Student: A phenylalanine at the end of a target strand sits among side chains from the nanobody's framework and CDR loops. The target is a nuclear transport factor 2 family protein from Agromyces.

Target sequence: MNRNSTTSEHPVVAKAMEAMAAHDARSLAALFADLGSVEDENERHIGARAIRRWFAATPPIEHELLREYAFGPEVELVARAHGDYPQSPLSFRYRFTIDGERIRTLRISLL

Starting nanobody: QVQLQESGGGLVQAGGSLRLTCALSERNDNLVTLGWFRQPPGKEREFVASLRIPDGIPHYTDSVKGRFTISRDNAENTLYLQMNSLKTEDTAVYYCAAVVLDEDDDTYRPLYWGQGTQVTVSS

Structure prediction before any mutation:
Amino acid sequence: MNRNSTTSEHPVVAKAMEAMAAHDARSLAALFADLGSVEDENERHIGARAIRRWFAATPPIEHELLREYAFGPEVELVARAHGDYPQSPLSFRYRFTIDGERIRTLRISLL
Amino acid sequence: QVQLQESGGGLVQAGGSLRLTCALSERNDNLVTLGWFRQPPGKEREFVASLRIPDGIPHYTDSVKGRFTISRDNAENTLYLQMNSLKTEDTAVYYCAAVVLDEDDDTYRPLYWGQGTQVTVSS
Repeated sequence: MNRNSTTSEHPVVAKAMEAMAAHDARSLAALFADLGSVEDENERHIGARAIRRWFAATPPIEHELLREYAFGPEVELVARAHGDYPQSPLSFRYRFTIDGERIRTLRISLL
Repeated sequence: QVQLQESGGGLVQAGGSLRLTCALSERNDNLVTLGWFRQPPGKEREFVASLRIPDGIPHYTDSVKGRFTISRDNAENTLYLQMNSLKTEDTAVYYCAAVVLDEDDDTYRPLYWGQGTQVTVSS
């Protein structure tokens, strides 16, 4: 039986998606562990200040969650992203690594 | 489908060691993550350790760090959990698990489980 259908074991992932939906860079960055990072477009943004700057520069995006799974500290979401950009909508994979109640890493890749 | 078969469980005294083995039925080029979970008596199944494929990055739950080591033998298609300095709270049914990439739908990550092997740590 496949158990990759929920993120309830790691509430911080839901909080991250809520912060992104609100376009709230400060709240998003606060969810990361010390020296936590985001990797997006082959660039790595380390620490709360860098993560805030990275996210503030992104356009507002509405996510349509397509799939999710968790395996221990690893959580992966596949979502269709709708926003003010020419190729909208696009599907992205959001891969979180969780450390306690914080995000250690978030890697975003285009499907 | 991936089939998983655990072995190596048993009765051991606190402070002792056991090595769990998980045989995968066949080589699978779509493996994403391999890992171990456990279900203590009367409790929900909980994460123990994982190994990300192909780079081999391990993760451990805090209560086993420094005592348990996850490893893989690619040639034998086998996952191991070396458990040292065992404590009575490590008593559980241990399950091997595998996450694979679905060839037909790359948004889907099927998860496969073994049957479990009992580890009992006596004081």

What surrounds that phenylalanine?

Tutor: It is target Phe71, with Tyr69 on the same strand and the Gly72–Pro73 loop just beyond. Nearby, the target's sheet carries acidic Glu68, Glu74 and Glu76 and basic Arg67, Arg93, Arg95 and Arg107. Numbering is sequential along each chain, with no antibody scheme. Every structure and outcome here is computed, not measured, and comes from scoring a predicted interface. Each design is compared with the parent, the best one so far.

Student: In CDR3, binder Tyr108 rests against target Arg67. What happens on changing tyrosine 108 to valine?

Tutor: The design scores below the parent, and its placement on the target is uncertain. A short, branched valine probably cannot replace the ring's broad surface.

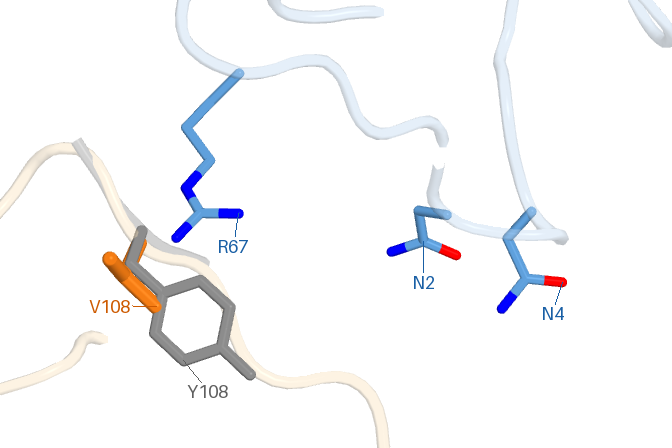
Tyrosine 108 to valine, with the old side chain gray, the new one orange, and target Asn2, Asn4 and Arg67 blue. The close-ups each come from a single predicted structure, whose polar contacts are dashed; the text follows the consensus of the predictions, so the two can differ.

Student: Its neighbor Arg109 touches target Tyr69 and forms a salt bridge with Glu76, close to the positive Arg93 and Arg95. What about arginine 109 to serine?

Tutor: That replacement is predicted to be deleterious. No reliable pose emerges, but losing the salt bridge and packing may cost more than easing the repulsion returns.

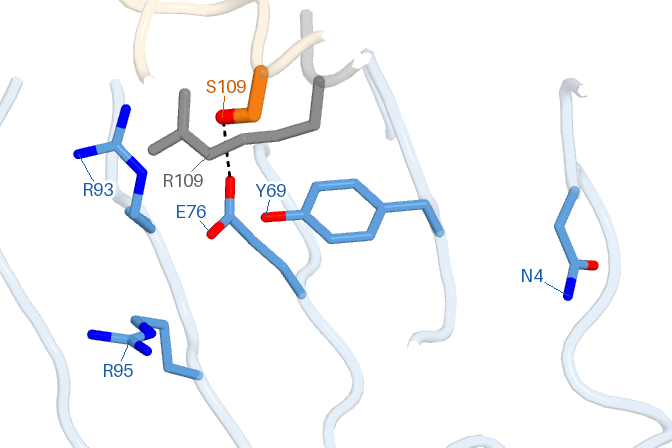
Arginine 109 to serine, near target Tyr69, Glu76, Arg93 and Arg95.

Student: At the start of CDR3, Ala97 contacts target Phe71. How does alanine 97 to tyrosine fare?

Tutor: It is inferior by the score, with no dependable binding geometry. A large ring may crowd the space that Phe71 occupies.

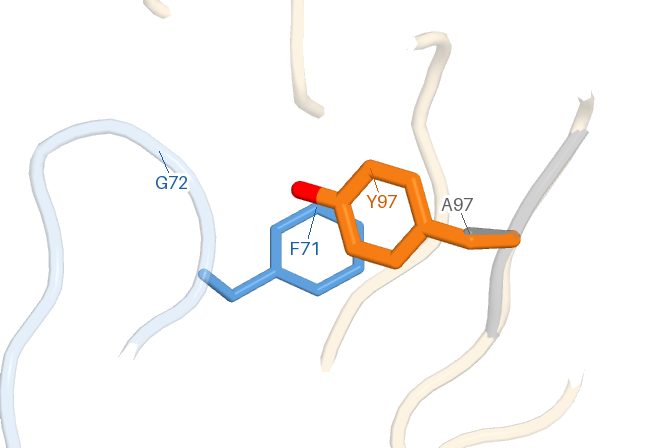
Alanine 97 to tyrosine, overlaid on the parent's pose beside target Phe71 and Gly72.

Student: Leu111, later in CDR3, also lies against target Phe71. And leucine 111 to aspartate?

Tutor: This design scores far above the parent and takes its place. Asp111 has no consistent target contact, and the nanobody shifts. Binder Val32 now meets target Tyr69, and binder Arg52 lies against target Arg95 despite their like charges. Binder Asp105 and Thr107 lose polar links to target Arg67, as binder Asp106 does to target Arg93. The gain probably comes from the repositioning, since the aspartate offers no direct explanation.

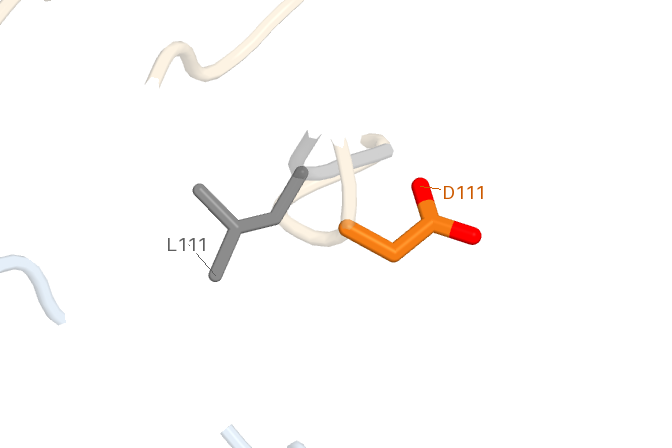
Leucine 111 to aspartate, with the binders overlaid and no target residue near enough to draw.

Student: Binder Tyr108 now lies along target Arg67, Glu68 and Tyr69 and hydrogen-bonds to Glu76. What does tyrosine 108 to phenylalanine do?

Tutor: It scores far below the parent, and the pose becomes doubtful. Only the hydroxyl is removed, which suggests that its bond to target Glu76 helps anchor the loop.

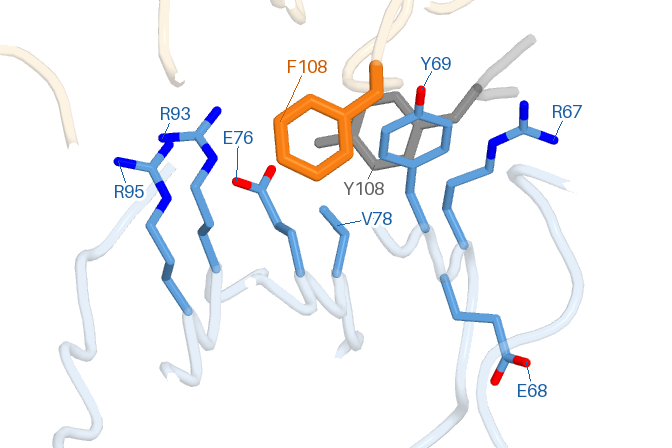
Tyrosine 108 to phenylalanine, with target Arg67, Glu68, Tyr69 and Glu76.

Student: In CDR2, Arg52 sits against target Arg95. What follows from arginine 52 to tyrosine?

Tutor: The replacement is predicted to be highly beneficial, so the parent now carries Tyr52 along with Asp111. The tyrosine hydrogen-bonds to target Glu76 and Arg93 and packs against Glu76 and Arg95. It likely suits this patch of mixed charge because the neutral ring removes a repulsion, while the hydroxyl can both donate and accept hydrogen bonds.

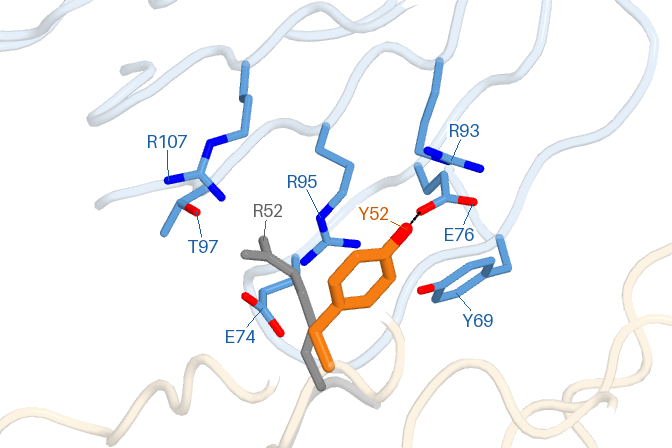
Arginine 52 to tyrosine, among target Glu76, Arg93, Arg95 and their neighbors.

Student: In this parent, binder Tyr108 keeps its contacts and also presses against target Glu76. How about tyrosine 108 to histidine?

Tutor: By the score, it is far inferior. The nanobody moves, with His108 touching target Tyr69 and making a backbone-to-backbone hydrogen bond with Glu68. Its link to target Glu76 is gone, and binder Thr33 loses its hold on target Tyr69. Histidine may be too short to stand in for the tyrosine.

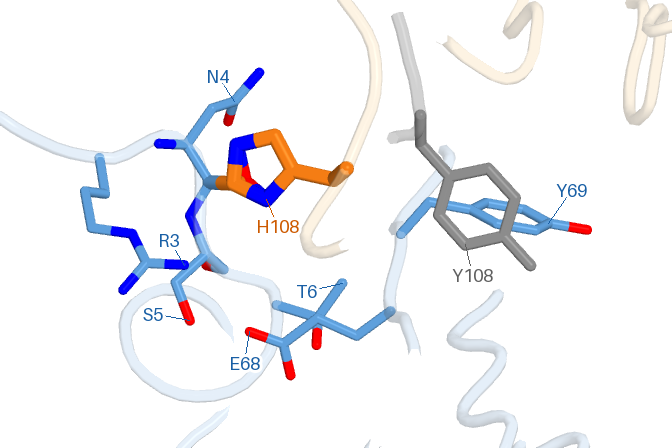
Tyrosine 108 to histidine, with the binders overlaid near target Glu68, Tyr69 and N-terminal residues.

Student: Val99 in CDR3 touches target Tyr69 and Phe71. What comes of valine 99 to alanine?

Tutor: It is predicted to be strongly deleterious. Alanine still reaches both rings, but packing is lost between binder Thr33 and target Tyr69, and between binder Tyr108 and target Glu76. Valine's shape may keep those neighbors seated.

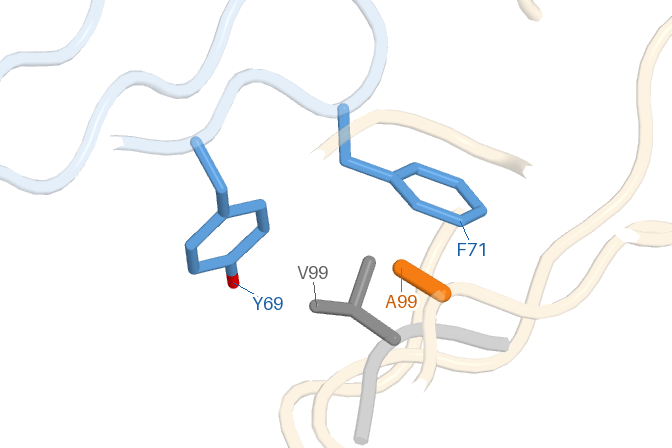
Valine 99 to alanine, beside target Tyr69 and Phe71.

Student: Leu34 in CDR1 only grazes target Phe71. What about leucine 34 to isoleucine?

Tutor: The prediction is neutral, and the parent keeps leucine. Isoleucine makes the same marginal contact, so the target probably sees little difference.

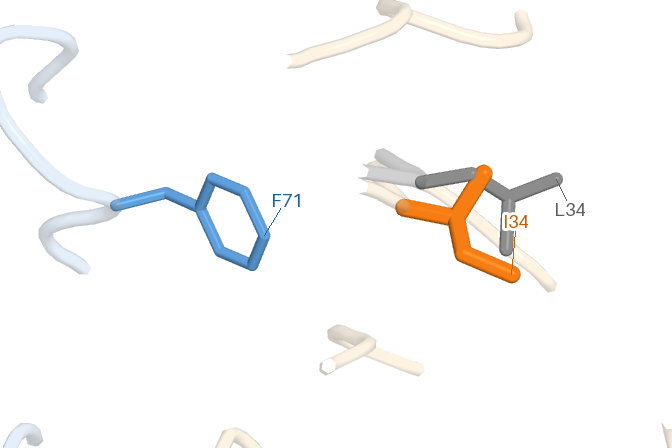
Leucine 34 to isoleucine, with target Phe71.

Student: Back at binder Tyr108, which spans target Arg67 through Tyr69 and bonds to Glu76, how does tyrosine 108 to aspartate compare?

Tutor: It scores far below the parent and gives no trustworthy pose. Aspartate lacks the ring, and its charge may be repelled by target Glu68 and Glu76.

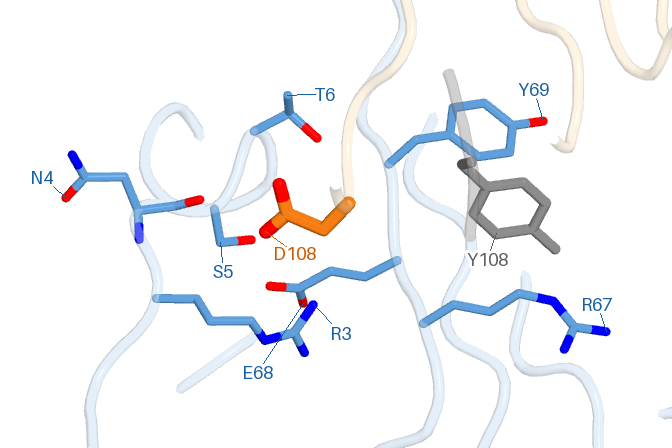
Tyrosine 108 to aspartate, overlaid on the parent's pose near target Arg67, Glu68 and Tyr69.

Student: Ser50 in CDR2 borders target Phe71. What is the effect of serine 50 to aspartate?

Tutor: The design is inferior by the score. Asp50 still touches Phe71, but it brings a negative charge near target Glu74, the likely source of the penalty.

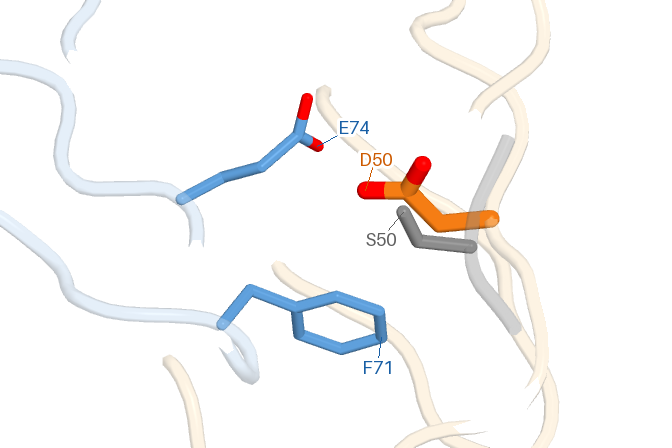
Serine 50 to aspartate, beside target Phe71 and Glu74.

Student: Binder Tyr52 bonds to target Glu76 and Arg93 and leans on Arg95. And tyrosine 52 to phenylalanine?

Tutor: That scores far below the parent. The ring retains only its contact with Arg95, and binder Thr33 stops packing against target Tyr69. Much of the tyrosine's value therefore seems to lie in its hydroxyl.

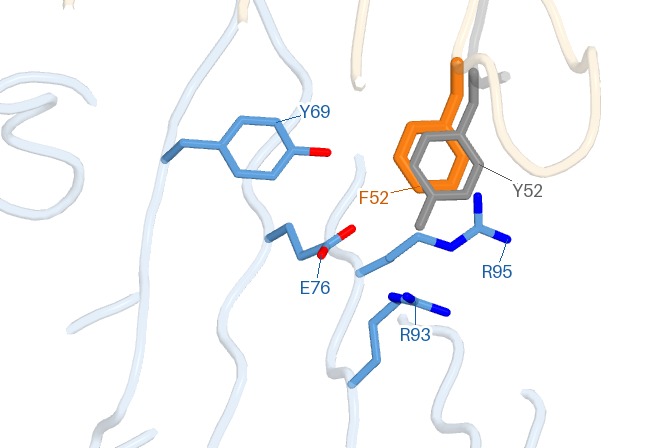
Tyrosine 52 to phenylalanine, with target Tyr69, Glu76, Arg93 and Arg95.

Student: Facing the same target Glu76, Arg93 and Arg95, how does tyrosine 52 to lysine do?

Tutor: The prediction is strongly deleterious, with no well-defined arrangement of the complex. Lysine could in principle pair with the glutamate, but it plausibly restores repulsion from the arginines while giving up the ring.

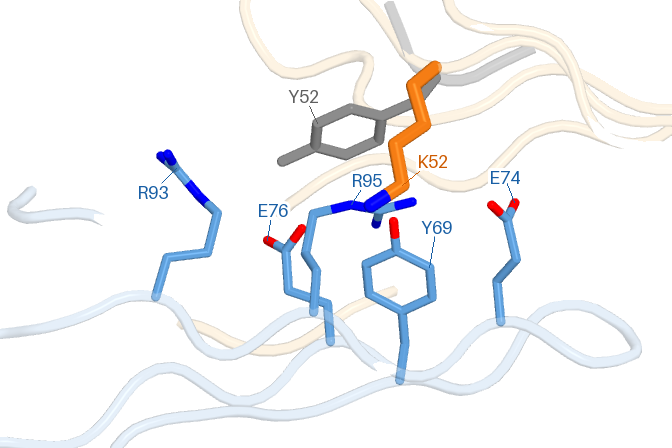
Tyrosine 52 to lysine, overlaid on the parent's pose near target Glu76, Arg93 and Arg95.

Student: Gly35 in CDR1 just brushes target Phe71. What happens with glycine 35 to asparagine?

Tutor: It is far inferior by the score, and the nanobody cannot be placed reliably. Having no side chain here may be what leaves room for Phe71.

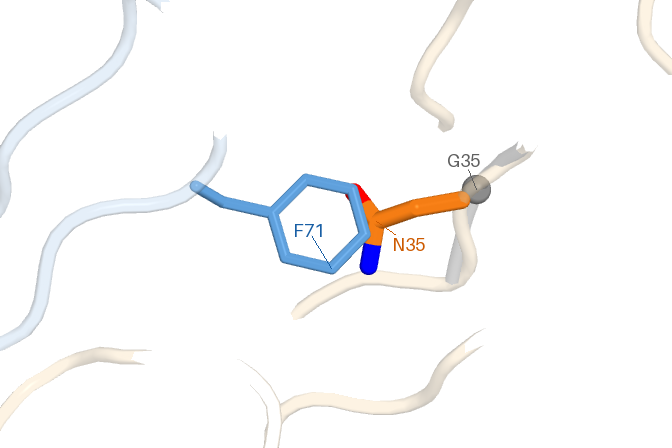
Glycine 35 to asparagine, overlaid on the parent's pose beside target Phe71.

Student: Thr33 in CDR1 hydrogen-bonds to target Tyr69 and touches both it and Phe71. What about threonine 33 to asparagine?

Tutor: It scores about level with the parent and is not carried forward. Asn33 preserves those contacts and adds a hydrogen bond to target Glu74, while binder Asp55 gains a salt bridge to target Arg95. However, binder Phe47 parts from target Phe71, and binder His59 from target Glu74. The gains and losses may cancel.

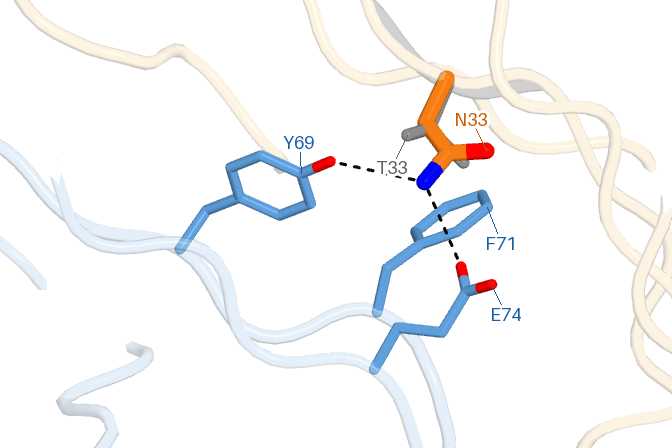
Threonine 33 to asparagine, with target Tyr69, Phe71 and Glu74.

Student: Asp106 in CDR3 forms a salt bridge with target Arg67. How does aspartate 106 to tyrosine fare?

Tutor: The replacement is predicted to be neutral, so aspartate stays. Tyrosine hardly reaches Arg67, which suggests that the salt bridge contributes little overall.

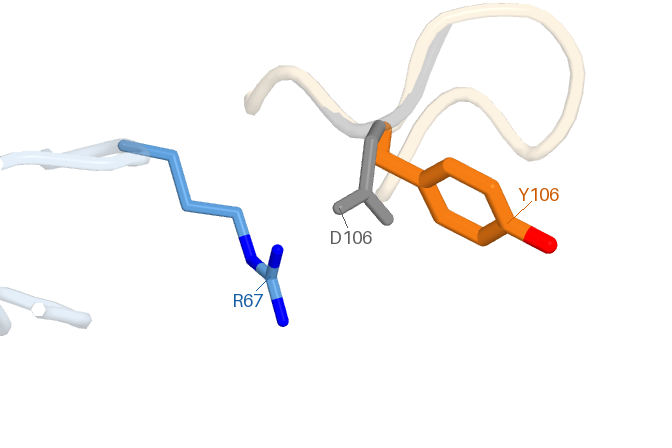
Aspartate 106 to tyrosine, beside target Arg67.

Student: Returning to binder Val99, against target Tyr69 and Phe71, what does valine 99 to isoleucine do?

Tutor: It scores far below the parent. Isoleucine touches both rings, yet binder Thr33 and Tyr108 lose their packing against target Tyr69 and Glu76, respectively, just as with alanine. Since larger and smaller side chains both suffer, the space appears closely fitted to valine.

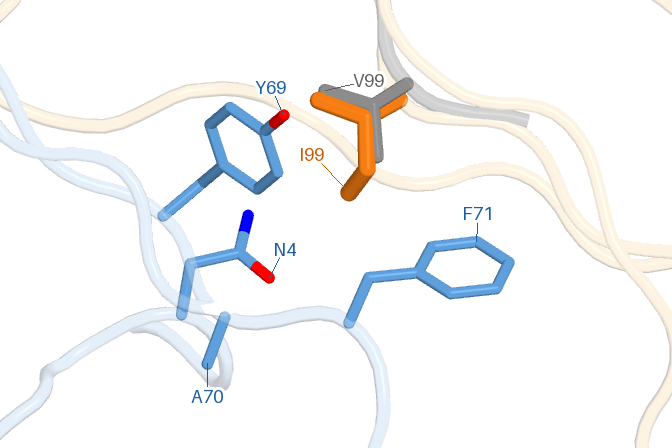
Valine 99 to isoleucine, near target Tyr69, Ala70 and Phe71.

Student: With Tyr52 in the parent, binder Tyr108 contacts target Arg67 through Tyr69 and shares Glu76 with it. What does tyrosine 108 to phenylalanine do in this setting?

Tutor: It is predicted to be strongly deleterious here too. Phe108 makes no persistent contact with the target, so Tyr52 apparently cannot compensate for the missing hydroxyl.

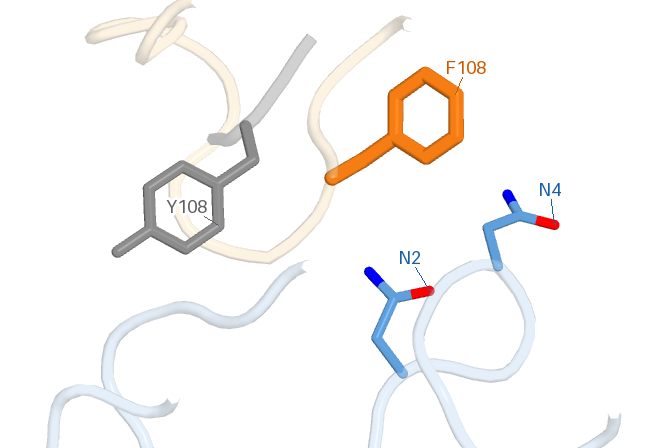
Tyrosine 108 to phenylalanine, with the binders overlaid near target Asn2 and Asn4.

Student: Which design is best overall?

Tutor: The one combining leucine 111 to aspartate with arginine 52 to tyrosine. It scores far above the starting nanobody, and its interface is predicted with confidence.

Its sequence: QVQLQESGGGLVQAGGSLRLTCALSERNDNLVTLGWFRQPPGKEREFVASLYIPDGIPHYTDSVKGRFTISRDNAENTLYLQMNSLKTEDTAVYYCAAVVLDEDDDTYRPDYWGQGTQVTVSS

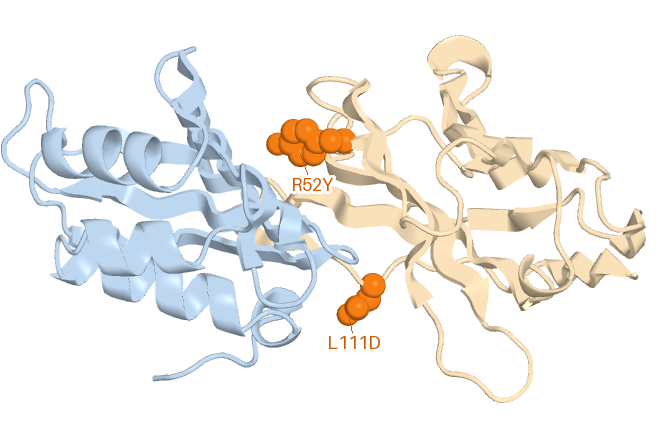
The whole final complex, with the target pale blue, the binder pale orange, and the changed binder side chains Tyr52 and Asp111 as orange spheres.

Student: What does this target want from a binder?

Tutor: The predictions favor a close-fitting pocket for target Phe71, lined by binder Thr33, Phe37, Phe47, Ser50, Ala97 and Val99, with Val32, Thr33 and Val99 also covering target Tyr69. On the binder, they prefer valine at 99 and small residues at 35 and 97. They favor tyrosines at 52 and 108, whose rings pack against the sheet and whose hydroxyls reach target Glu76. Aspartate is preferred to leucine at binder position 111, apparently through its effect on the pose.

The binder tolerates asparagine at 33, isoleucine at 34 and tyrosine at 106, without predicted gain. The predictions argue against crowding target Phe71, resizing binder Val99, removing the hydroxyl from binder Tyr52 or Tyr108, or giving the binder a negative charge at 50 or a positive one at 52.